The target is a C4-type zinc ribbon domain-containing protein from a Cloacimonadota bacterium.

Target sequence: MDKQLELLIMLHDLDLLLKEINNEKKAGFEVTEHKEELRKAKEKVIKGLEPTFLKRYEKLIDRYPRAVAPVIDGICYGCFVTLPTSFVVRKNKNEEVTICPYCGRFIYWFED

Starting nanobody, numbered sequentially along the chain: QVQLQESGGGSVQAGGSLRLSCVASGSTSNILDIDWYRQAPGKQRELVAGIFPLGRTDYGDFVKGRFTISRDNAKNTVYLQMDSLKPEDTAVYYCAAFANEGKRGLRWYWGHGTQVTVSS

Backbone model:
């Protein structure tokens, strides 16, 4: 899997976890300590991202609940639209950063 | 391989209106979406409005319904209609395109900007 794509998936997972912690209002200082460790991990991931991809990610996460989505059976699970055949038959899946042509999210192929 | 040219900036009094245009040329079939950003002196560049590939529009929170983004695909042009302008809207407005250049990868292209000045 492409390194930048891996970083985007990790950044997205960290952002979703941080959002869950804030929304669930879990009690105690233990939740606070985990939040800071997640913030530190997010900062490290951001430093490894190309500015082009980070700027795109920031645009997406402002407007969508998810900026990165799996492709399963030819469907983008960000917008739930069936992708063109040219995307489905790609031989280099997950070897480059790819954008859904319909919703503009970053996509990765789920194998199996 | 994508060039963006902004136009329509200028000076207007508070409460006035301006319409910005962004004309794309070159490899325009590679463009996924085109956005408007702005940058005031001493501030960071911020999103004003954008259009996603499916036509969904986005606006910065400060817009509050005053601006409208639209596009004319036949002319490769994106418009920003700015109504009820405030002095705080004074900035250089930039057009930005996100494009898929195939083997060259995903790229941002930027115009040179157009100045918008809103007087009290």
């Amino acid at each position: 899997m492409d390194k930048q794509l891996e970083l985007l998936i990790m950044l997205h997972d960290l952002d979703l976890l941080l959002k869950e912690i804030n929304n669930e209002k879990k009690a105690g200082f233990e939740v606070t300590e985990h939040k800071e460790e997640l913030r530190k991990a997010k900062e490290k991931v951001i430093k490894g991202l190309e500015p082009t991809f980070l700027k795109r990610y920031e645009k997406l996460i402002d407007r969508y609940p998810r900026a990165v989505a799996p492709v399963i059976d030819g469907i983008c699970y960000g917008c739930f639209v069936t992708l063109p055949t040219s995307f489905v038959v790609r031989k280099n899946k997950n070897e480059e950063v790819t954008i859904c042509p319909y919703c503009g999210r970053f996509i990765y192929w789920f194998e199996d | 391989q994508v060039q963006l040219q902004e136009s329509g900036g200028g000076s207007v009094q508070a409460g006035g209106s301006l319409r910005l245009s962004c004309v794309a040329s070159g490899s325009t079939s590679n463009i996924l979406d085109i956005d408007w950003y702005r940058q005031a002196p001493g501030k960071q560049r911020e999103l004003v409005a954008g259009i996603f590939p499916l036509g969904r529009t986005d606006y910065g929170d400060f817009v509050k319904g005053r601006f409208t983004i639209s596009r004319d695909n036949a002319k490769n042009t994106v418009y920003l209609q700015m109504d009820s302008l405030k002095p705080e809207d004074t900035a250089v407005y930039y057009c930005a395109a996100f494009a898929n250049e195939g083997k060259r990868g995903l790229r941002w292209y930027w115009g040179h900007g157009t100045q918008v000045t809103v007087s009290s």

All structures and binding changes described here are computed predictions, not measurements.

The first mutant pairs D33W in CDR1 with P53W in CDR2. The nanobody's D33 forms salt bridges with target R56 and K59, while its P53 only grazes target P101. Predicted binding is weaker, and the model cannot place the mutant reliably. Losing the acid is a plausible cause, though either bulky ring could also be hard to fit.

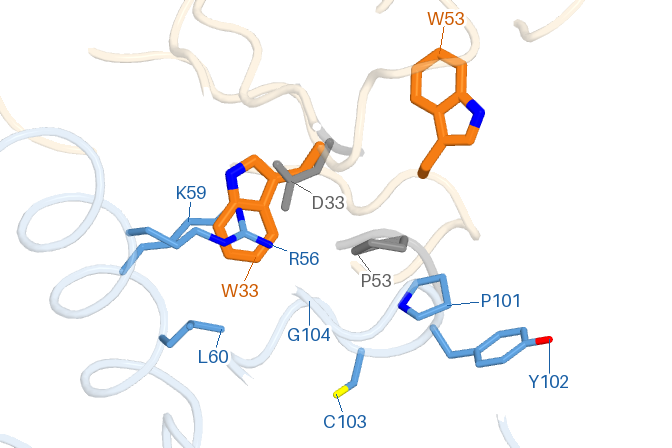
D33W and P53W, laid onto the earlier pose near target R56, K59 and P101, with old side chains gray, new ones orange and target residues blue. Each close-up shows one of several predicted models, with close polar atoms joined by dashes; a bond that most other predictions lack is treated as absent in the text.

F98Y adds a hydroxyl to a CDR3 ring that rests against target R56 and I99. The swap is expected to hurt. No dependable pose emerges, but the spot may have little room for an extra polar group.

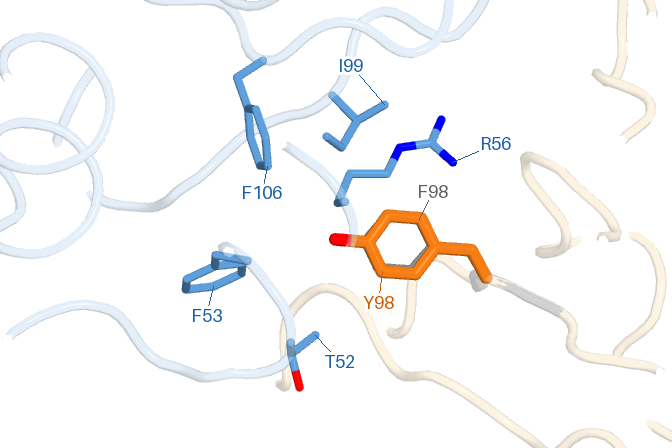
F98Y, laid onto the earlier pose among target T52, F53, R56 and I99.

Next come Y59I and L106I. Nanobody Y59, in CDR2, makes a backbone hydrogen bond to target R63, and L106, in CDR3, lies on target F53, V97 and I99. This mutant is a poorer predicted binder, with an uncertain placement. Isoleucine branches close to the backbone and might fit either site awkwardly.

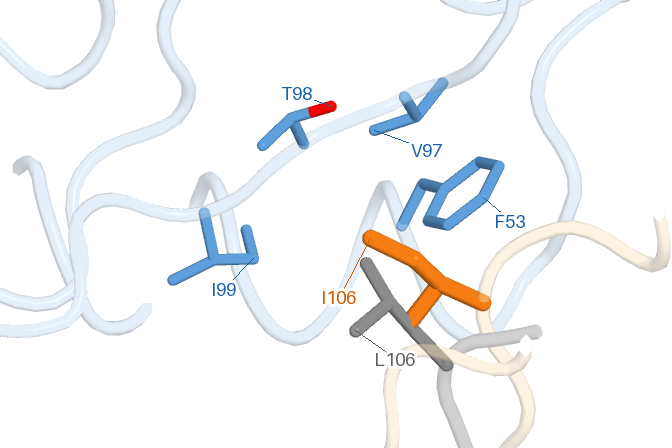
L106I beside target F53, V97 and I99.

Y59K alone puts a flexible, positive side chain at that same CDR2 position, whose backbone bonds to target R63. Predicted binding is stronger, and this becomes the running best. The new lysine has no consistent contact with the target, so the contacts do not explain the gain.

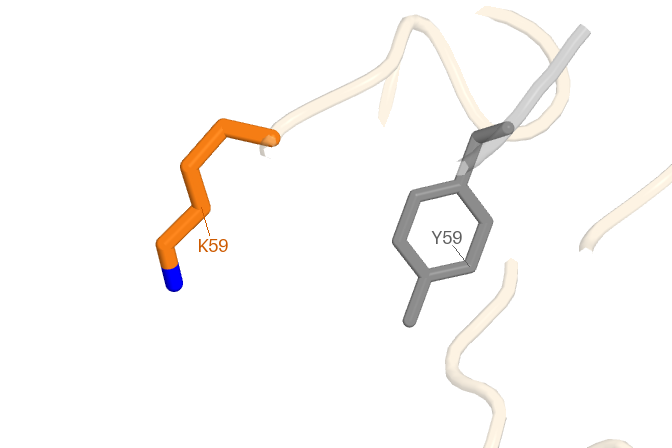
Y59K, with the old binder laid onto the new pose and no target residue close enough to draw.

On that background, D33Y removes the acid paired with target R56 and K59, and D58T shortens the reach of a CDR2 residue lying against target R63. Together they are expected to reduce affinity sharply. The model finds no convincing arrangement, perhaps because two negative charges are gone from opposite a positive helix.

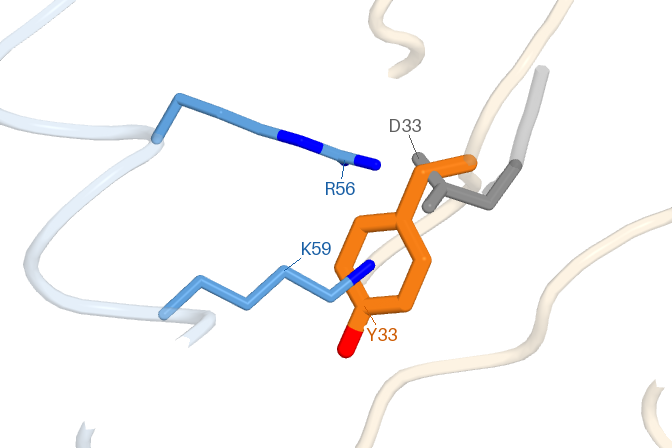
D33Y, laid onto the earlier pose by target R56 and K59.

D33E lengthens the acid facing target R56 and K59, while F98L replaces the ring on target R56 and I99 with a smaller, aliphatic group. Predicted binding is much weaker, and the pose is unreliable. Since the charge is preserved, shape probably matters at one or both positions.

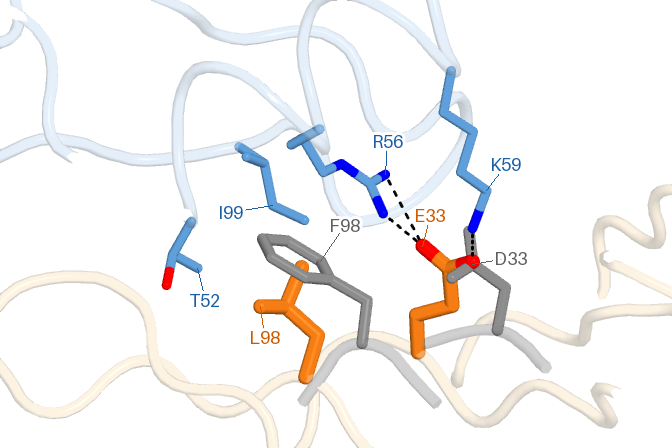
D33E and F98L with target T52, R56, K59 and I99.

D33W is now combined with W108N. Besides the D33 salt bridges, this alters a CDR3 tryptophan that covers target T52, K55 and R56 and hydrogen-bonds to the T52 backbone. The result is a far poorer predicted binder with no settled pose. Asparagine cannot cover the same surface, although the lost acid could matter as much.

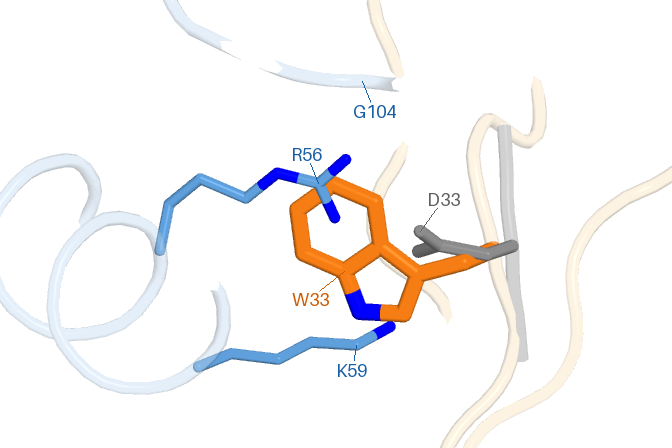
D33W, laid onto the earlier pose near target R56, K59 and G104.

F52Y adds a hydroxyl to the CDR2 ring touching target K59, R63 and Y64, and L106F enlarges the residue on target F53, V97 and I99. The pair is expected to enhance affinity, and both swaps join Y59K in the running best. Nanobody F106 keeps the leucine's partners, while Y52 retains only target K59. Elsewhere, nanobody P53 settles onto target P101 and L32 leaves target I99. A larger ring may fill the hydrophobic patch better, but neither swap can be credited separately.

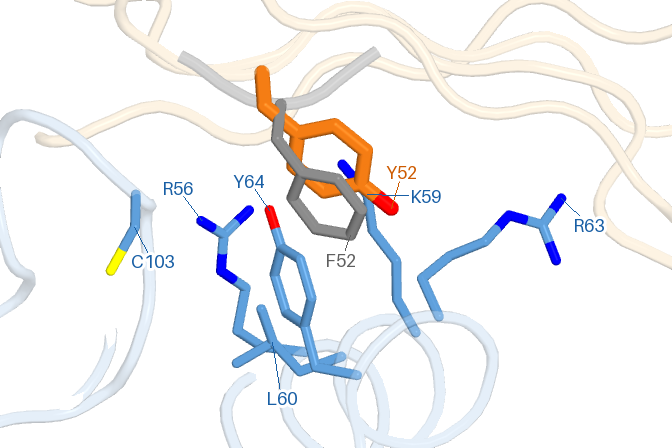
F52Y among target R56, K59, L60, R63 and Y64.

D35A trims a CDR1 aspartate that both leans on target K59 and forms a salt bridge with it. This is expected to hurt badly, and the model loses confidence in the pose. As the only swap, it suggests that the lysine needs its acidic partner.

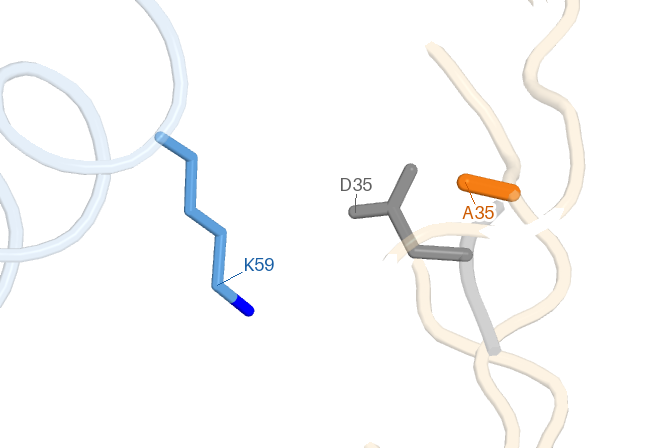
D35A opposite target K59.

D33E, at the salt bridges to target R56 and K59, is next paired with Y52F, which restores the original ring at a position now touching target K59. Predicted binding is far weaker, with no trustworthy pose. Phenylalanine served in earlier designs, so suspicion falls on glutamate's extra length, though the pairing leaves that unproven.

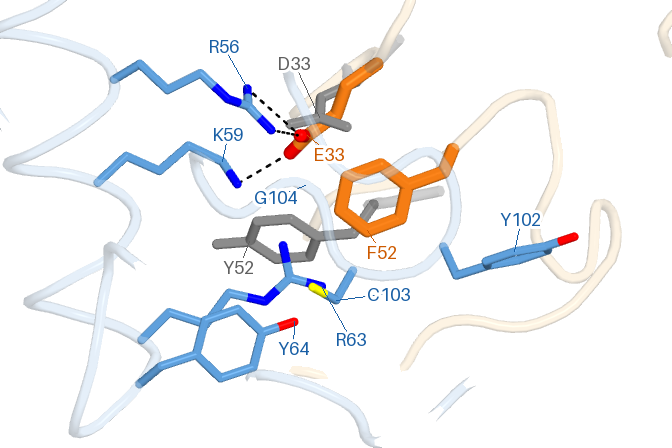
Y52F and D33E near target R56, K59, R63 and Y64.

F106Y and W108Y put tyrosines at two CDR3 sites. Nanobody F106 sits on target F53, V97 and I99, and W108 spans target T52, K55 and R56 while bonding to the T52 backbone. The mutant is a poorer predicted binder. Y106 loses V97, and Y108 keeps the packing but not the hydrogen bond, although nanobody L32 regains target I99. A hydroxyl may suit the greasy patch poorly, and tyrosine appears unable to stand in for the indole NH.

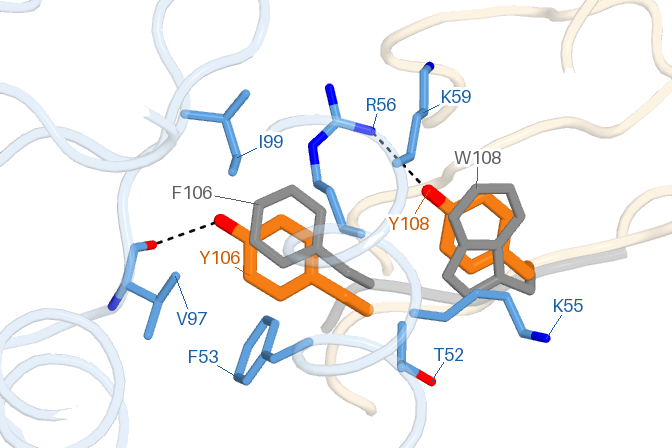
F106Y and W108Y against target T52, F53, K55, R56, V97 and I99.

F98R introduces a positive charge where the nanobody's ring now touches target T52 and R56. The swap is expected to reduce affinity greatly. No pose is well supported, but repulsion from target R56 and loss of the ring's packing are both likely contributors.

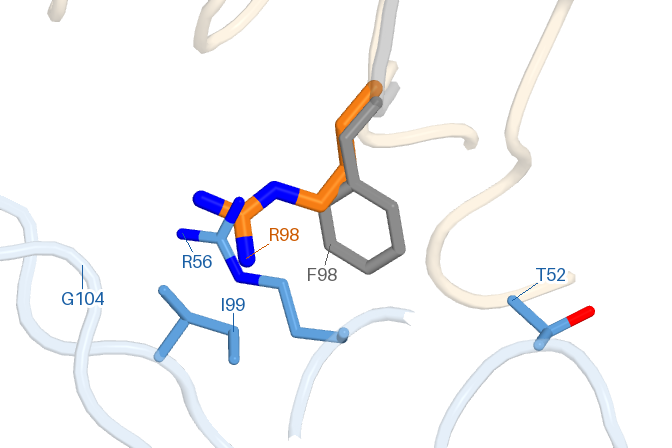
F98R, laid onto the earlier pose beside target T52, R56 and I99.

D33L and D35S neutralize both CDR1 acids, the first paired with target R56 and K59 and the second with K59. Predicted binding is much weaker, and the placement is doubtful. Those basic side chains are presumably left without compensating charge.

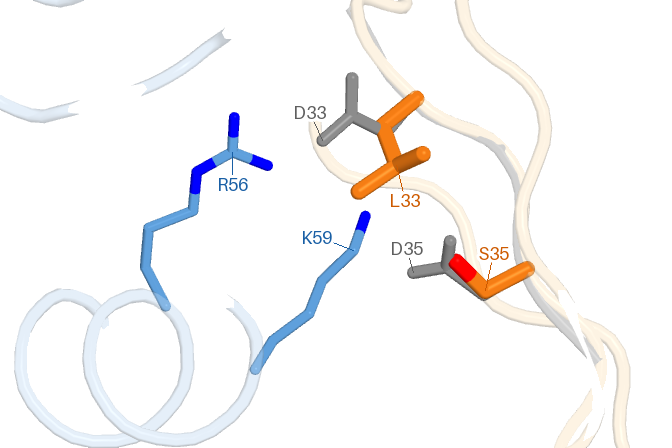
D33L and D35S, laid onto the earlier pose facing target R56 and K59.

D35S by itself substitutes a small polar group for the acid bridging to target K59. It gives a far poorer predicted binder. Here there is a pose to inspect: the serine hydrogen-bonds to that lysine, and nanobody L32 returns to target I99. Taken with D35A, this implies that a neutral hydrogen bond cannot replace the salt bridge.

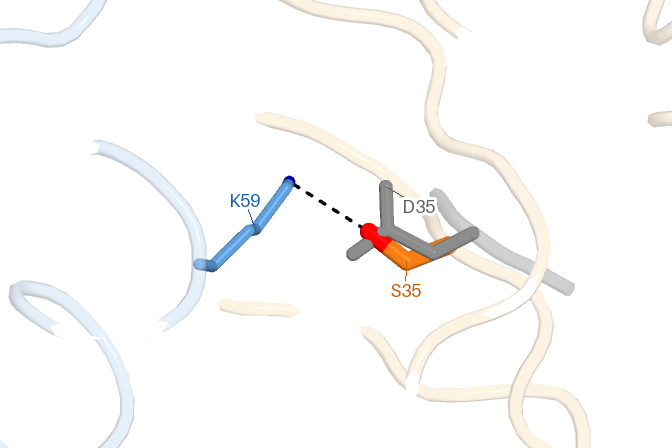
D35S next to target K59.

Y52A removes the ring touching target K59, and W108F shrinks the one that covers target T52, K55 and R56 and bonds to the T52 backbone. This is expected to hurt substantially. Nanobody A52 merely brushes target Y102, and F108 keeps its packing without the hydrogen bond. New contacts from nanobody L32, D35 and D58 to target I99, R63 and Y64, respectively, do not compensate. The missing bond echoes W108Y, but the lost bulk at position 52 could also be responsible.

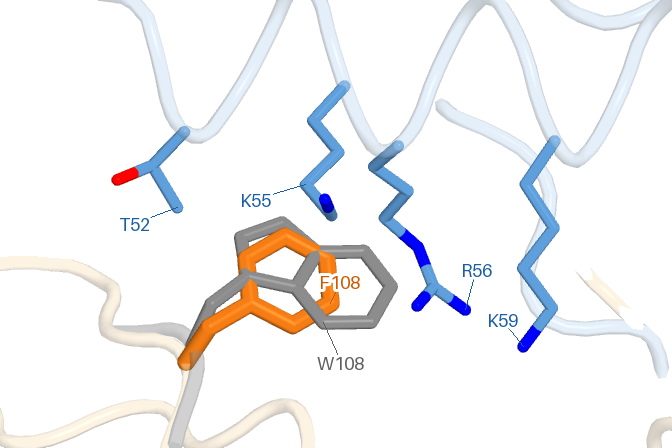
W108F against target T52, K55, R56 and K59.

P53Q replaces the CDR2 proline now resting on target P101 and G104, while R104S changes a CDR3 arginine with no lasting target contact. The pair is expected to help, and becomes the running best. Nanobody Q53 stays on target P101, Y52 moves onto target C103 and G104, and L32 recovers target I99; S104 remains unengaged. Removing proline may let CDR2 settle against this target loop, or shedding a positive charge may suit the basic surface. The two effects cannot be separated.

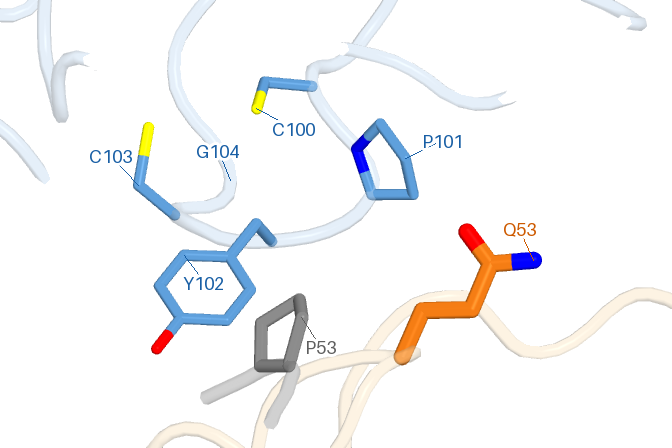
P53Q beside the target loop from C100 to G104.

Y52W enlarges the ring now on target C103 and G104, and F98L shrinks the one on target T52, R56 and I99. Predicted binding is much weaker, and the model cannot settle on a pose. Tryptophan may crowd the loop, or leucine may underfill its site.

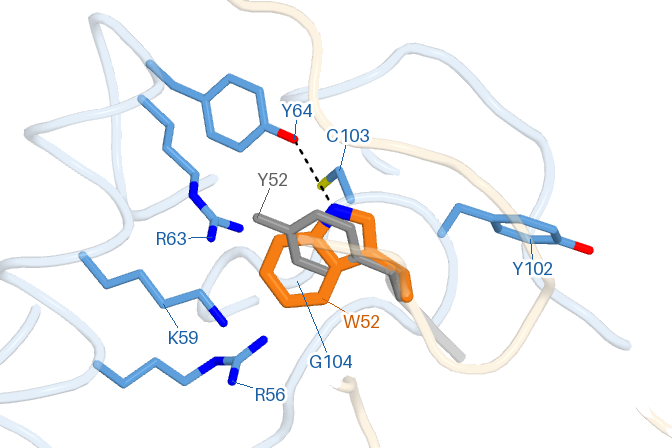
Y52W near target Y64, Y102, C103 and G104.

The best design overall carries F52Y, P53Q, Y59K, R104S and L106F. It is a far better predicted binder than the start, with moderate confidence in its modelled interface.

Its sequence: QVQLQESGGGSVQAGGSLRLSCVASGSTSNILDIDWYRQAPGKQRELVAGIYQLGRTDKGDFVKGRFTISRDNAKNTVYLQMDSLKPEDTAVYYCAAFANEGKSGFRWYWGHGTQVTVSS

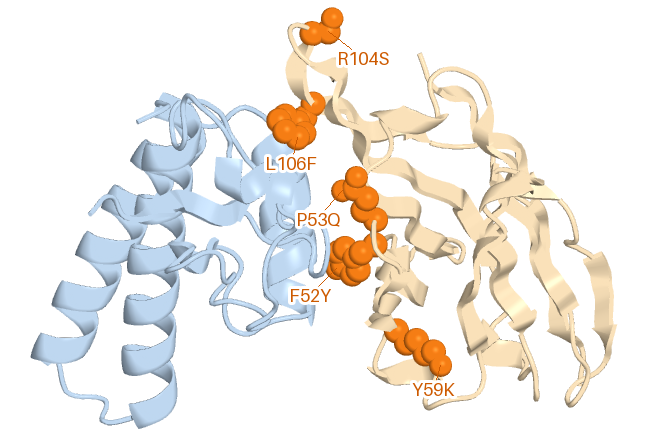
The final complex, with the target pale blue, the nanobody pale orange and the side chains that differ from the start as orange spheres.

The predictions favor a binder that meets the target's basic helix with short acids: D33 facing target R56 and K59, and D35 facing K59. The evidence is clearest for D35, which was swapped alone. Every mutant altering D33 fares worse, even with glutamate, but each carries a second swap. Farther along, nanobody D61 pairs with target R63 and D58 hydrogen-bonds to target Y64.

Around those charges, the predictions favor aromatic packing. That means phenylalanine at nanobody position 98 against target T52, R56 and I99, phenylalanine at 106 on target F53 and V97, and tryptophan at 108, which both covers the helix and bonds to the target's T52 backbone. In CDR2, Y52, Q53 and L54 line the target loop from P101 to G104. Lysine at nanobody position 59 is also favored, for reasons that remain unclear.

The swaps to avoid, on these predictions, are those that neutralize the CDR1 acids or put a hydroxyl or positive charge at position 98. Less certainly, the same goes for lengthening D33, giving up the indole at 108, or making position 52 much smaller or larger.